Antibody Fv variants against a chorismate mutase

The target was chorismate mutase from Nocardiopsis: MNPVLRAVRGGTGVAGDTREAIAAATLAMVRGVLDRNGLSPADVACLWFTVTPDLTADVPPLVLREHRLLDDVPALCAAEPVWDGAPRRTVRVMALARVEPGHEVRHVYLDGATRDRP

The starting Fv, with its heavy chain (HC) and light chain (LC) each numbered sequentially, was: VH: QVQLQQSGPGLVKPSQTLSLTCGISGDSVTSSGSYWNWLRQSPSRGLEWLGRTFYVEQWFNDYAVSMKSRITINPDTSRNQFSLQLNSVTPEDTAVYYCARVQHERGEGTDTETIVWGRGTLVTVSS VL: QSVLTQPPSASGTPGQRVTISCSGSSSTIGKSDVNWYQQVPGKPPKLLIYYDKKRASGVSDRFSGSKSGTSASLAISGLQSEDEADYYCEAYDSKIGDFVFGGGTKLTVL

Predicted starting complex, target first:
Amino acid sequence: MNPVLRAVRGGTGVAGDTREAIAAATLAMVRGVLDRNGLSPADVACLWFTVTPDLTADVPPLVLREHRLLDDVPALCAAEPVWDGAPRRTVRVMALARVEPGHEVRHVYLDGATRDRP
Amino acid sequence: QVQLQQSGPGLVKPSQTLSLTCGISGDSVTSSGSYWNWLRQSPSRGLEWLGRTFYVEQWFNDYAVSMKSRITINPDTSRNQFSLQLNSVTPEDTAVYYCARVQHERGEGTDTETIVWGRGTLVTVSS
Amino acid sequence: QSVLTQPPSASGTPGQRVTISCSGSSSTIGKSDVNWYQQVPGKPPKLLIYYDKKRASGVSDRFSGSKSGTSASLAISGLQSEDEADYYCEAYDSKIGDFVFGGGTKLTVL
Repeated sequence: MNPVLRAVRGGTGVAGDTREAIAAATLAMVRGVLDRNGLSPADVACLWFTVTPDLTADVPPLVLREHRLLDDVPALCAAEPVWDGAPRRTVRVMALARVEPGHEVRHVYLDGATRDRP
Repeated sequence: QVQLQQSGPGLVKPSQTLSLTCGISGDSVTSSGSYWNWLRQSPSRGLEWLGRTFYVEQWFNDYAVSMKSRITINPDTSRNQFSLQLNSVTPEDTAVYYCARVQHERGEGTDTETIVWGRGTLVTVSS
Repeated sequence: QSVLTQPPSASGTPGQRVTISCSGSSSTIGKSDVNWYQQVPGKPPKLLIYYDKKRASGVSDRFSGSKSGTSASLAISGLQSEDEADYYCEAYDSKIGDFVFGGGTKLTVL
């Protein structure tokens, strides 16, 4: 069976605007995406992150490089839009991963994050 | 100065669990930027990375893909140490086992990496 | 067979320059930073070079690393008797999802 590409989403709240809090949240979210979907690092093709503008102390791609998690996987990071319903201190990811055909994708939402997004 | 002190039995019978401990002085097992690794070295397989544990507001573990089904690495904050358990050993697991602290810090221009190694423990798996 | 291929031995005389090669692939050295280690017999390995060419703290500037394509090299200039040791390269292999080491090169100082 040839693997197929599927998108897996994640989101998490962050305890505060510090390098440590952003690192803990990013690591938990990304590892959750891997673990809940039975993925190894070799299965991940690319990552796209968003952060809310109130998170300034670090960025998720640098967190991954620093902790040597998926550090050879292309990643981009963008700001989340500012709007009246926007959550505070939130990091999100979209991971494009190779999975077995018929795999039931399990999205990961931690620490108050929701599937609702702009 | 960080020092690592390894302990554990040097002889283990096939099918049993290999268990080693690495004590830490001069640093805390919960120290930010420190990664607590186990590696091994044998004539037949050379050097192999086995896994690591580290603390960033919670504990994280990484294990080599080849070892994932048999390995556990546990921190012990009260004793300031970390351990290796490798289940269902065979003679192919005979090796010198090392613990190592890898320190990775993001600097103002470039990241730095330092490694402190334990002395190594020869573990022989034989009946 | 190691995923990273090193010559099993190398030699030089004091004062000369020696290079040790490490051959990999697009899934290893082509995508991953290379570390180099020195191991004196009876002792654990010691980090010499990381990020392809950055010297670890306390490592002489006689040691330098380089990378081209899917191969890396460790160069030792001004060879000294204390440089007699085993040398290993290391990289991440994105194909298997693990870090891998070369088989090692035994350097003899004649």

All structures and binding outcomes described here were computed, and none was measured.

It was through HC V56T + LC F99L that the binder was first modified, and its predicted affinity fell sharply. HC Val56, in CDR-H2, had rested against the target's helical Ala23, Ala24 and Leu27, while LC Phe99, in CDR-L3, had lain against target Arg68. The variant could not be placed reliably on the target. A hydroxyl in a nonpolar patch or the loss of a flat ring beside arginine might each have been costly. The starting design remained the running best.

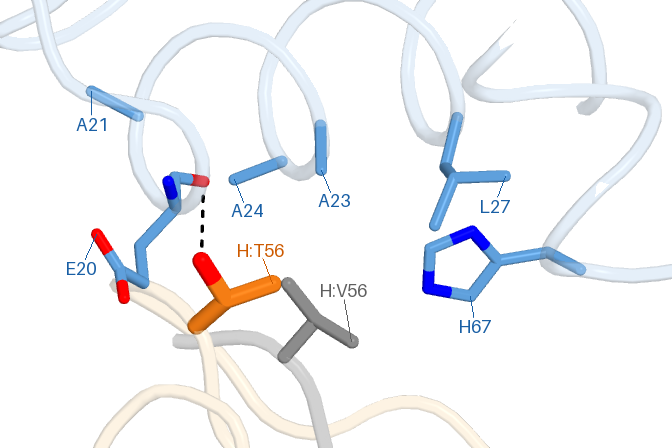
HC V56T near target Ala23, Ala24 and Leu27, with the old side chain gray, the new one orange and target residues blue. In every panel, a dashed line is a polar contact in that particular model; the text follows the consensus of the predictions, so the two can differ.

According to the structural model, HC Q103H greatly decreased binding. HC Gln103, in CDR-H3, had made no lasting contact with the target, and the variant had no dependable bound structure, so contacts did not explain the loss. The residue may have helped to shape its loop.

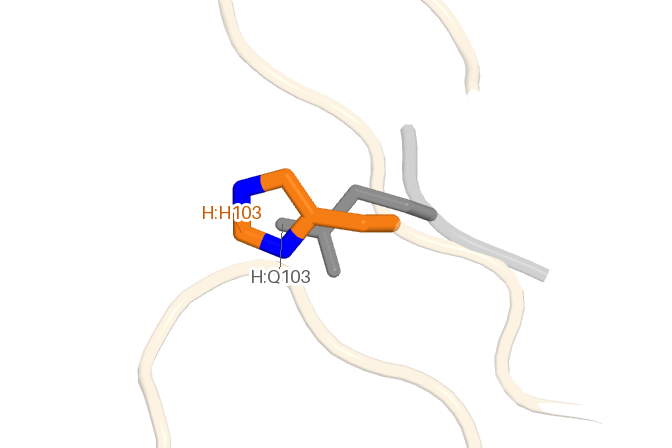
HC Q103H, with no target residue close enough to be drawn.

HC E57Y + LC K54D strongly disfavored binding in the prediction. HC Glu57, in CDR-H2, had lain against target Glu20, Ala21 and Ala24, whereas LC Lys54, in CDR-L2, had no regular partner. Again no convincing complex emerged, leaving it open whether the bulky ring or the charge reversal was responsible.

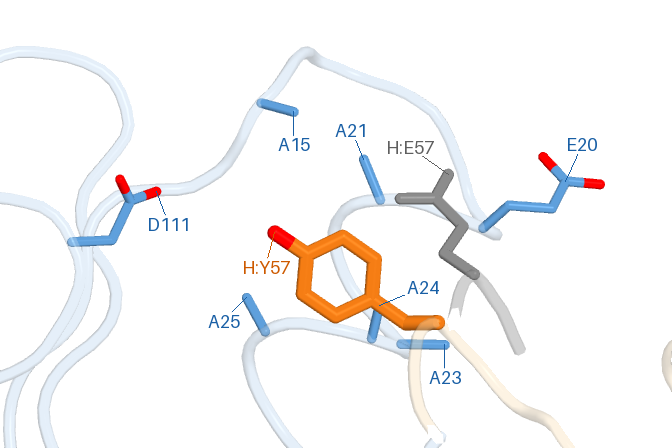
HC E57Y, superposed on the earlier design, near target Glu20, Ala21 and Ala24.

Under LC D33S, predicted binding was better. LC Asp33, in CDR-L1, had held no consistent contact, and the serine only grazed target Arg68. Elsewhere, HC Phe60 gained contact with target Ala28. Such small changes suggested that the benefit lay mainly in removing a negative charge. This variant became the running best.

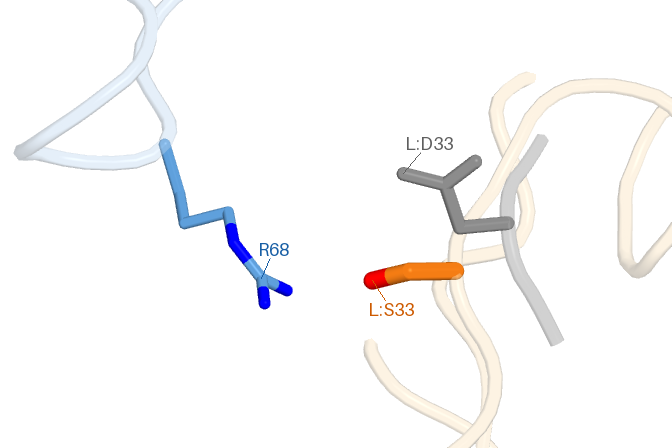
LC D33S beside target Arg68.

Once the binder acquired HC Y35I + HC E57L, the modelled complex was much more stable. HC Ile35, in CDR-H1, kept the tyrosine's contact with target His67 but gave up its hydrogen bond. HC Leu57 covered target Glu20, Ala21 and Ala24, where the glutamate had reached Glu20 and Ala24. Leucine plausibly suited an alanine-rich surface with an acid at its edge, although neither mutation was tested alone.

The light chain also engaged more fully: LC Ser33 hydrogen-bonded to target Asp71, LC Tyr51 met target Arg65, and LC Glu90 formed a salt bridge with target Arg68. HC Asp111 lost its salt bridge to target Arg65. Both mutations were carried forward.

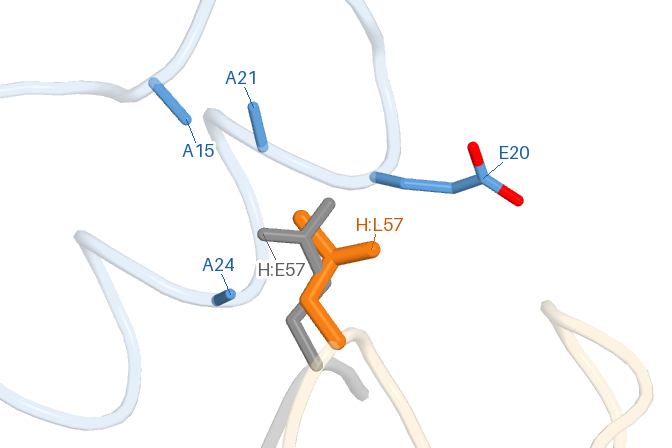
HC E57L near target Glu20, Ala21 and Ala24.

The HC L57N + LC S33M variant was expected to bind less strongly. HC Asn57 retained only target Ala24 from the leucine's patch. LC Met33 merely brushed target Arg68, whereas the serine had made backbone hydrogen bonds with target Arg68, Asp71 and Asp72, and a side-chain bond to Asp71. HC Val56 also lost touch with target Glu20, though the HC Asp111 salt bridge returned. A polar residue on the nonpolar patch, or a nonpolar one among the polar loop residues, could each have accounted for the decline.

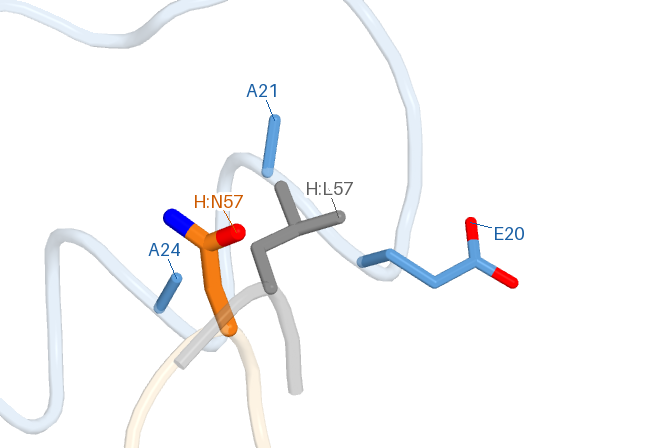
HC L57N near target Glu20, Ala21 and Ala24.

With LC D52N + LC A56P, both in CDR-L2, predicted affinity rose. Neither original residue had a persistent contact. LC Asn52 came just within reach of target Asp72, LC Pro56 stayed clear, and LC Lys54 drew near the like-charged target Arg65. Removing a charge near Asp72 may have eased repulsion, and proline may have stiffened the loop, but their shares could not be separated. The pair entered the running best.

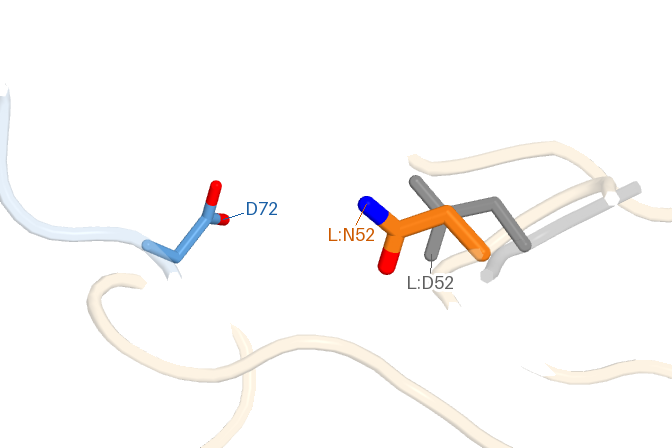
LC D52N beside target Asp72.

In the model, HC D111E + LC Y51G left binding essentially unaffected. In CDR-H3, the longer HC Glu111 formed a salt bridge with target Arg65, which the aspartate had scarcely reached. In CDR-L2, LC Gly51 gave up the tyrosine's contact with that same arginine. The effects might have cancelled, or both might have been small. Neither mutation was kept.

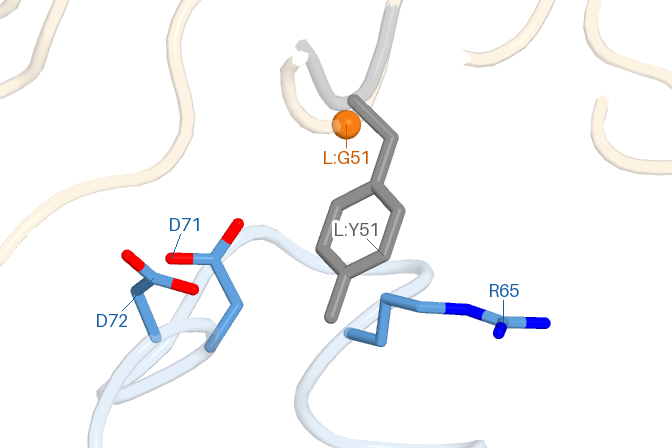
LC Y51G near target Arg65, Asp71 and Asp72.

HC I35F disfavored modelled binding. Phenylalanine touched target His67 as isoleucine had, but other contacts shifted. HC Val56 gained target Leu27 and HC Asn61 made a backbone hydrogen bond to target Arg31, while HC Ser32 lost target Glu20 and LC Lys31 lost its bond to the backbone of target Ala42. The larger ring apparently altered how the Fv was seated, consistent with the earlier gain when tyrosine left this position.

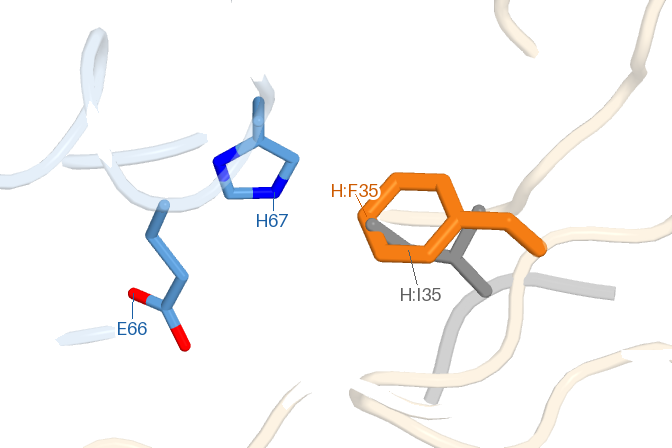
HC I35F near target Glu66 and His67.

Under HC R106Q, computed binding was worse. HC Arg106, in CDR-H3, had formed salt bridges with target Asp58 and Glu66, lain along target Arg19 and Leu62, and bonded to Arg19 through its backbone. Glutamine stayed against Arg19 and hydrogen-bonded to it and to Glu66, but lost the salt bridges and the Leu62 contact. Pairing with the acids seemed to outweigh any repulsion from Arg19.

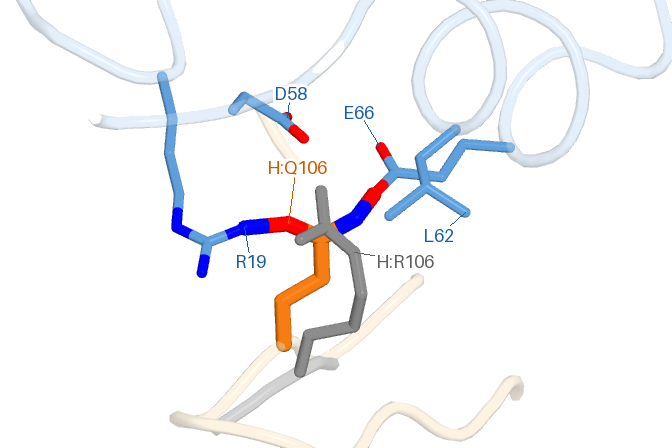
HC R106Q among target Arg19, Asp58, Leu62 and Glu66.

When the running best acquired HC R106Q + LC K54Y, the complex was expected to be far less stable, and no trustworthy binding mode was found. Since R106Q alone had cost less, the additional damage pointed to K54Y, at least in this combination. The contacts did not show why, as LC Lys54 had offered only a like charge near target Arg65.

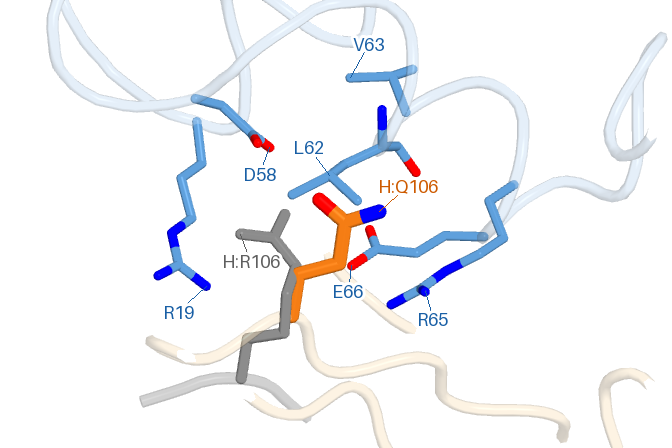
HC R106Q, superposed on the earlier design, near target Arg19, Asp58, Leu62 and Glu66.

The HC R106N variant was predicted to bind less strongly. Asparagine touched target Arg19 and hydrogen-bonded to target Glu66, but lacked the arginine's salt bridges and its contact with target Leu62. A backbone hydrogen bond gained between LC Ser33 and target Asp71 did not compensate. Both neutral amides thus fell short, suggesting a need for positive charge and reach.

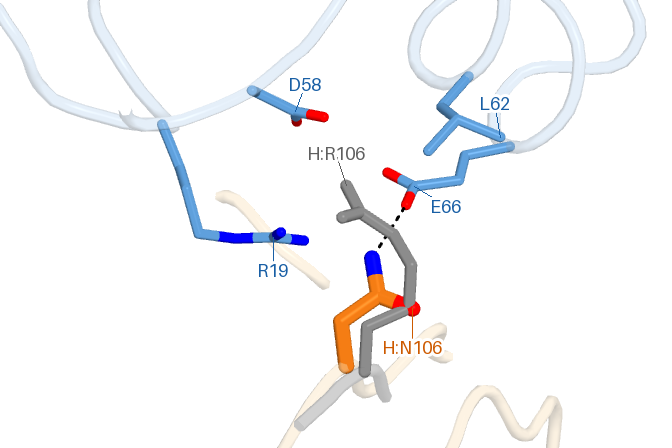
HC R106N among target Arg19, Asp58, Leu62 and Glu66.

Through HC D111E alone, the binder's predicted affinity held steady. Glutamate again turned a marginal contact with target Arg65 into a salt bridge, perhaps repaying no more than the cost of desolvating and ordering the side chains. The aspartate was retained. The result also implied that LC Y51G had cost little alongside this mutation.

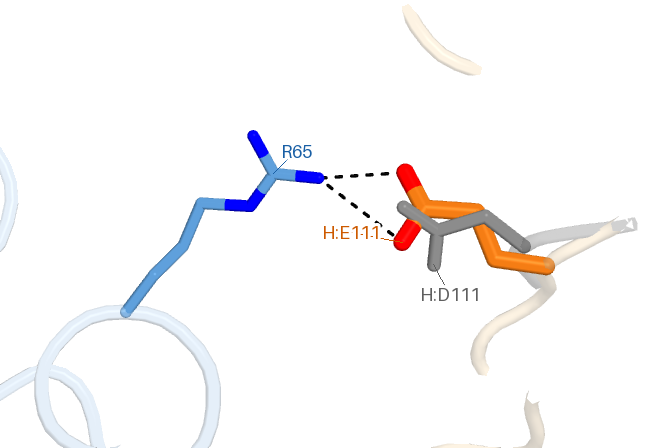
HC D111E beside target Arg65.

According to the model, LC D98A increased binding. Neither aspartate nor alanine at this CDR-L3 position made a steady contact, so the effect was presumably indirect, through loop shape or overall charge. HC Asn61 gained a backbone hydrogen bond to target Arg31, HC Arg106 settled against target Glu66, and LC Ser33 added a hydrogen bond to target Arg68. LC Lys31 lost its bond to target Ala42. The variant became the running best.

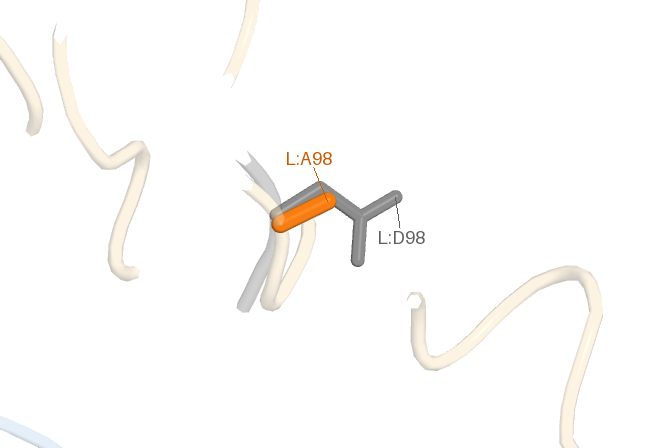
LC D98A, with no target residue close enough to be drawn.

HC V56H + HC H104Y had a roughly neutral influence on predicted binding. HC His56 kept target Ala23 and Ala24 and exchanged target Glu20 for His67, to which it hydrogen-bonded. HC Tyr104, in CDR-H3, still lay against target Glu66 but lost the histidine's bond to its backbone. HC Leu57 gained a backbone bond to Glu20, while HC Arg106 loosened its hold on target Arg19 and Glu66. Gains and losses appeared to balance, and the pair was not kept.

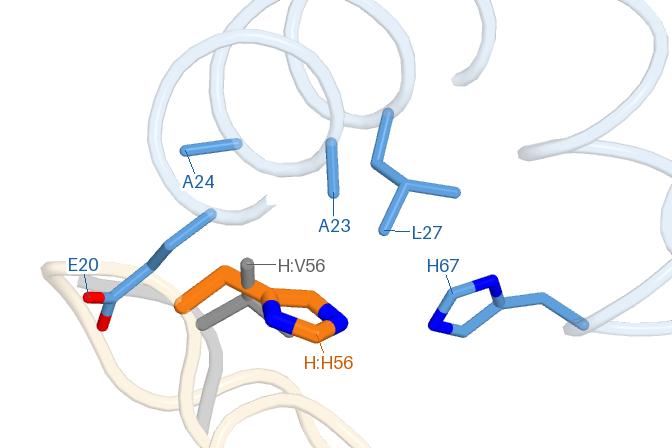
HC V56H near target Glu20, Ala23, Ala24 and His67.

Under LC S33D, which restored the starting residue, predicted binding was much worse. The aspartate kept a backbone bond to target Arg68 and gained a salt bridge with target Arg65. However, it lost the serine's side-chain bonds to target Arg68 and Asp71 and placed its charge beside target Asp71 and Asp72. HC Asp111 lost its own bridge to Arg65, and HC Arg106 lost some contact with target Arg19 and Glu66. Repulsion from the acidic loop was the likely cause, in keeping with the earlier benefit of D33S.

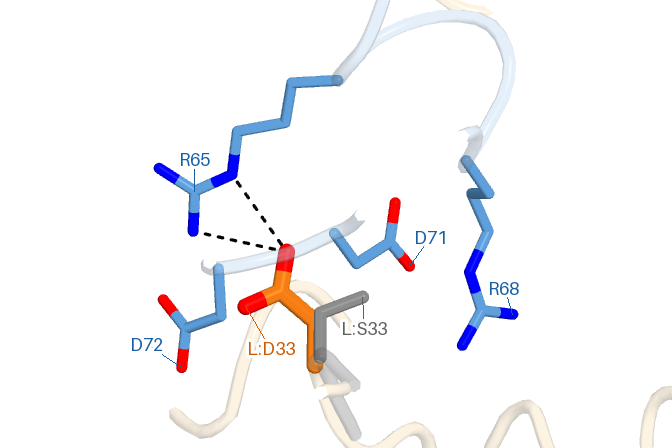
LC S33D among target Arg65, Arg68, Asp71 and Asp72.

The best design overall carried HC Y35I + HC E57L + LC D33S + LC D52N + LC A56P + LC D98A. It had a confidently modelled interface and was predicted to bind far better than the starting Fv: VH: QVQLQQSGPGLVKPSQTLSLTCGISGDSVTSSGSIWNWLRQSPSRGLEWLGRTFYVLQWFNDYAVSMKSRITINPDTSRNQFSLQLNSVTPEDTAVYYCARVQHERGEGTDTETIVWGRGTLVTVSS VL: QSVLTQPPSASGTPGQRVTISCSGSSSTIGKSSVNWYQQVPGKPPKLLIYYNKKRPSGVSDRFSGSKSGTSASLAISGLQSEDEADYYCEAYDSKIGAFVFGGGTKLTVL

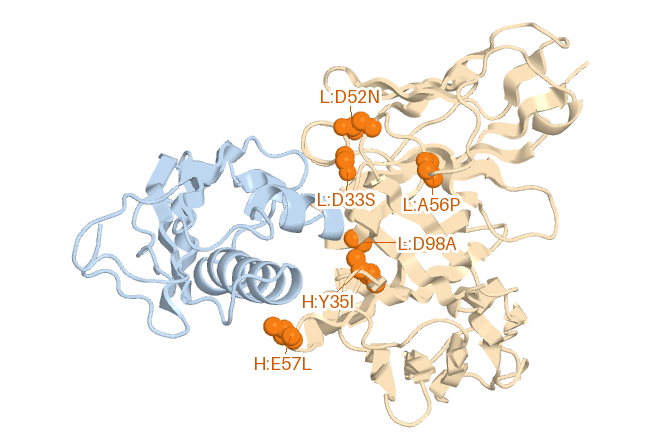
The final complex, with the target pale blue, the binder pale orange and the side chains that differ from the start as orange spheres.

Taken together, the predictions favored nonpolar cover for the target helix running from Glu20 to Arg31, supplied by HC Val56, Leu57 and Phe60, and isoleucine rather than an aromatic ring at HC 35 against target His67. They favored arginine at HC 106 to span target Asp58 and Glu66, and a small, neutral hydrogen-bonding residue at LC 33 facing target Arg68 and Asp71. HC Asp62 and LC Glu90 paired with target Arg31 and Arg68, respectively, although neither was varied.

The predictions disfavored acid beside target Asp71 and Asp72, preferred alanine to aspartate at LC 98, and gave no reward for lengthening HC Asp111 toward target Arg65. They also argued for keeping HC Gln103 and, less certainly, LC Lys54 and Phe99, which were changed only in paired mutations.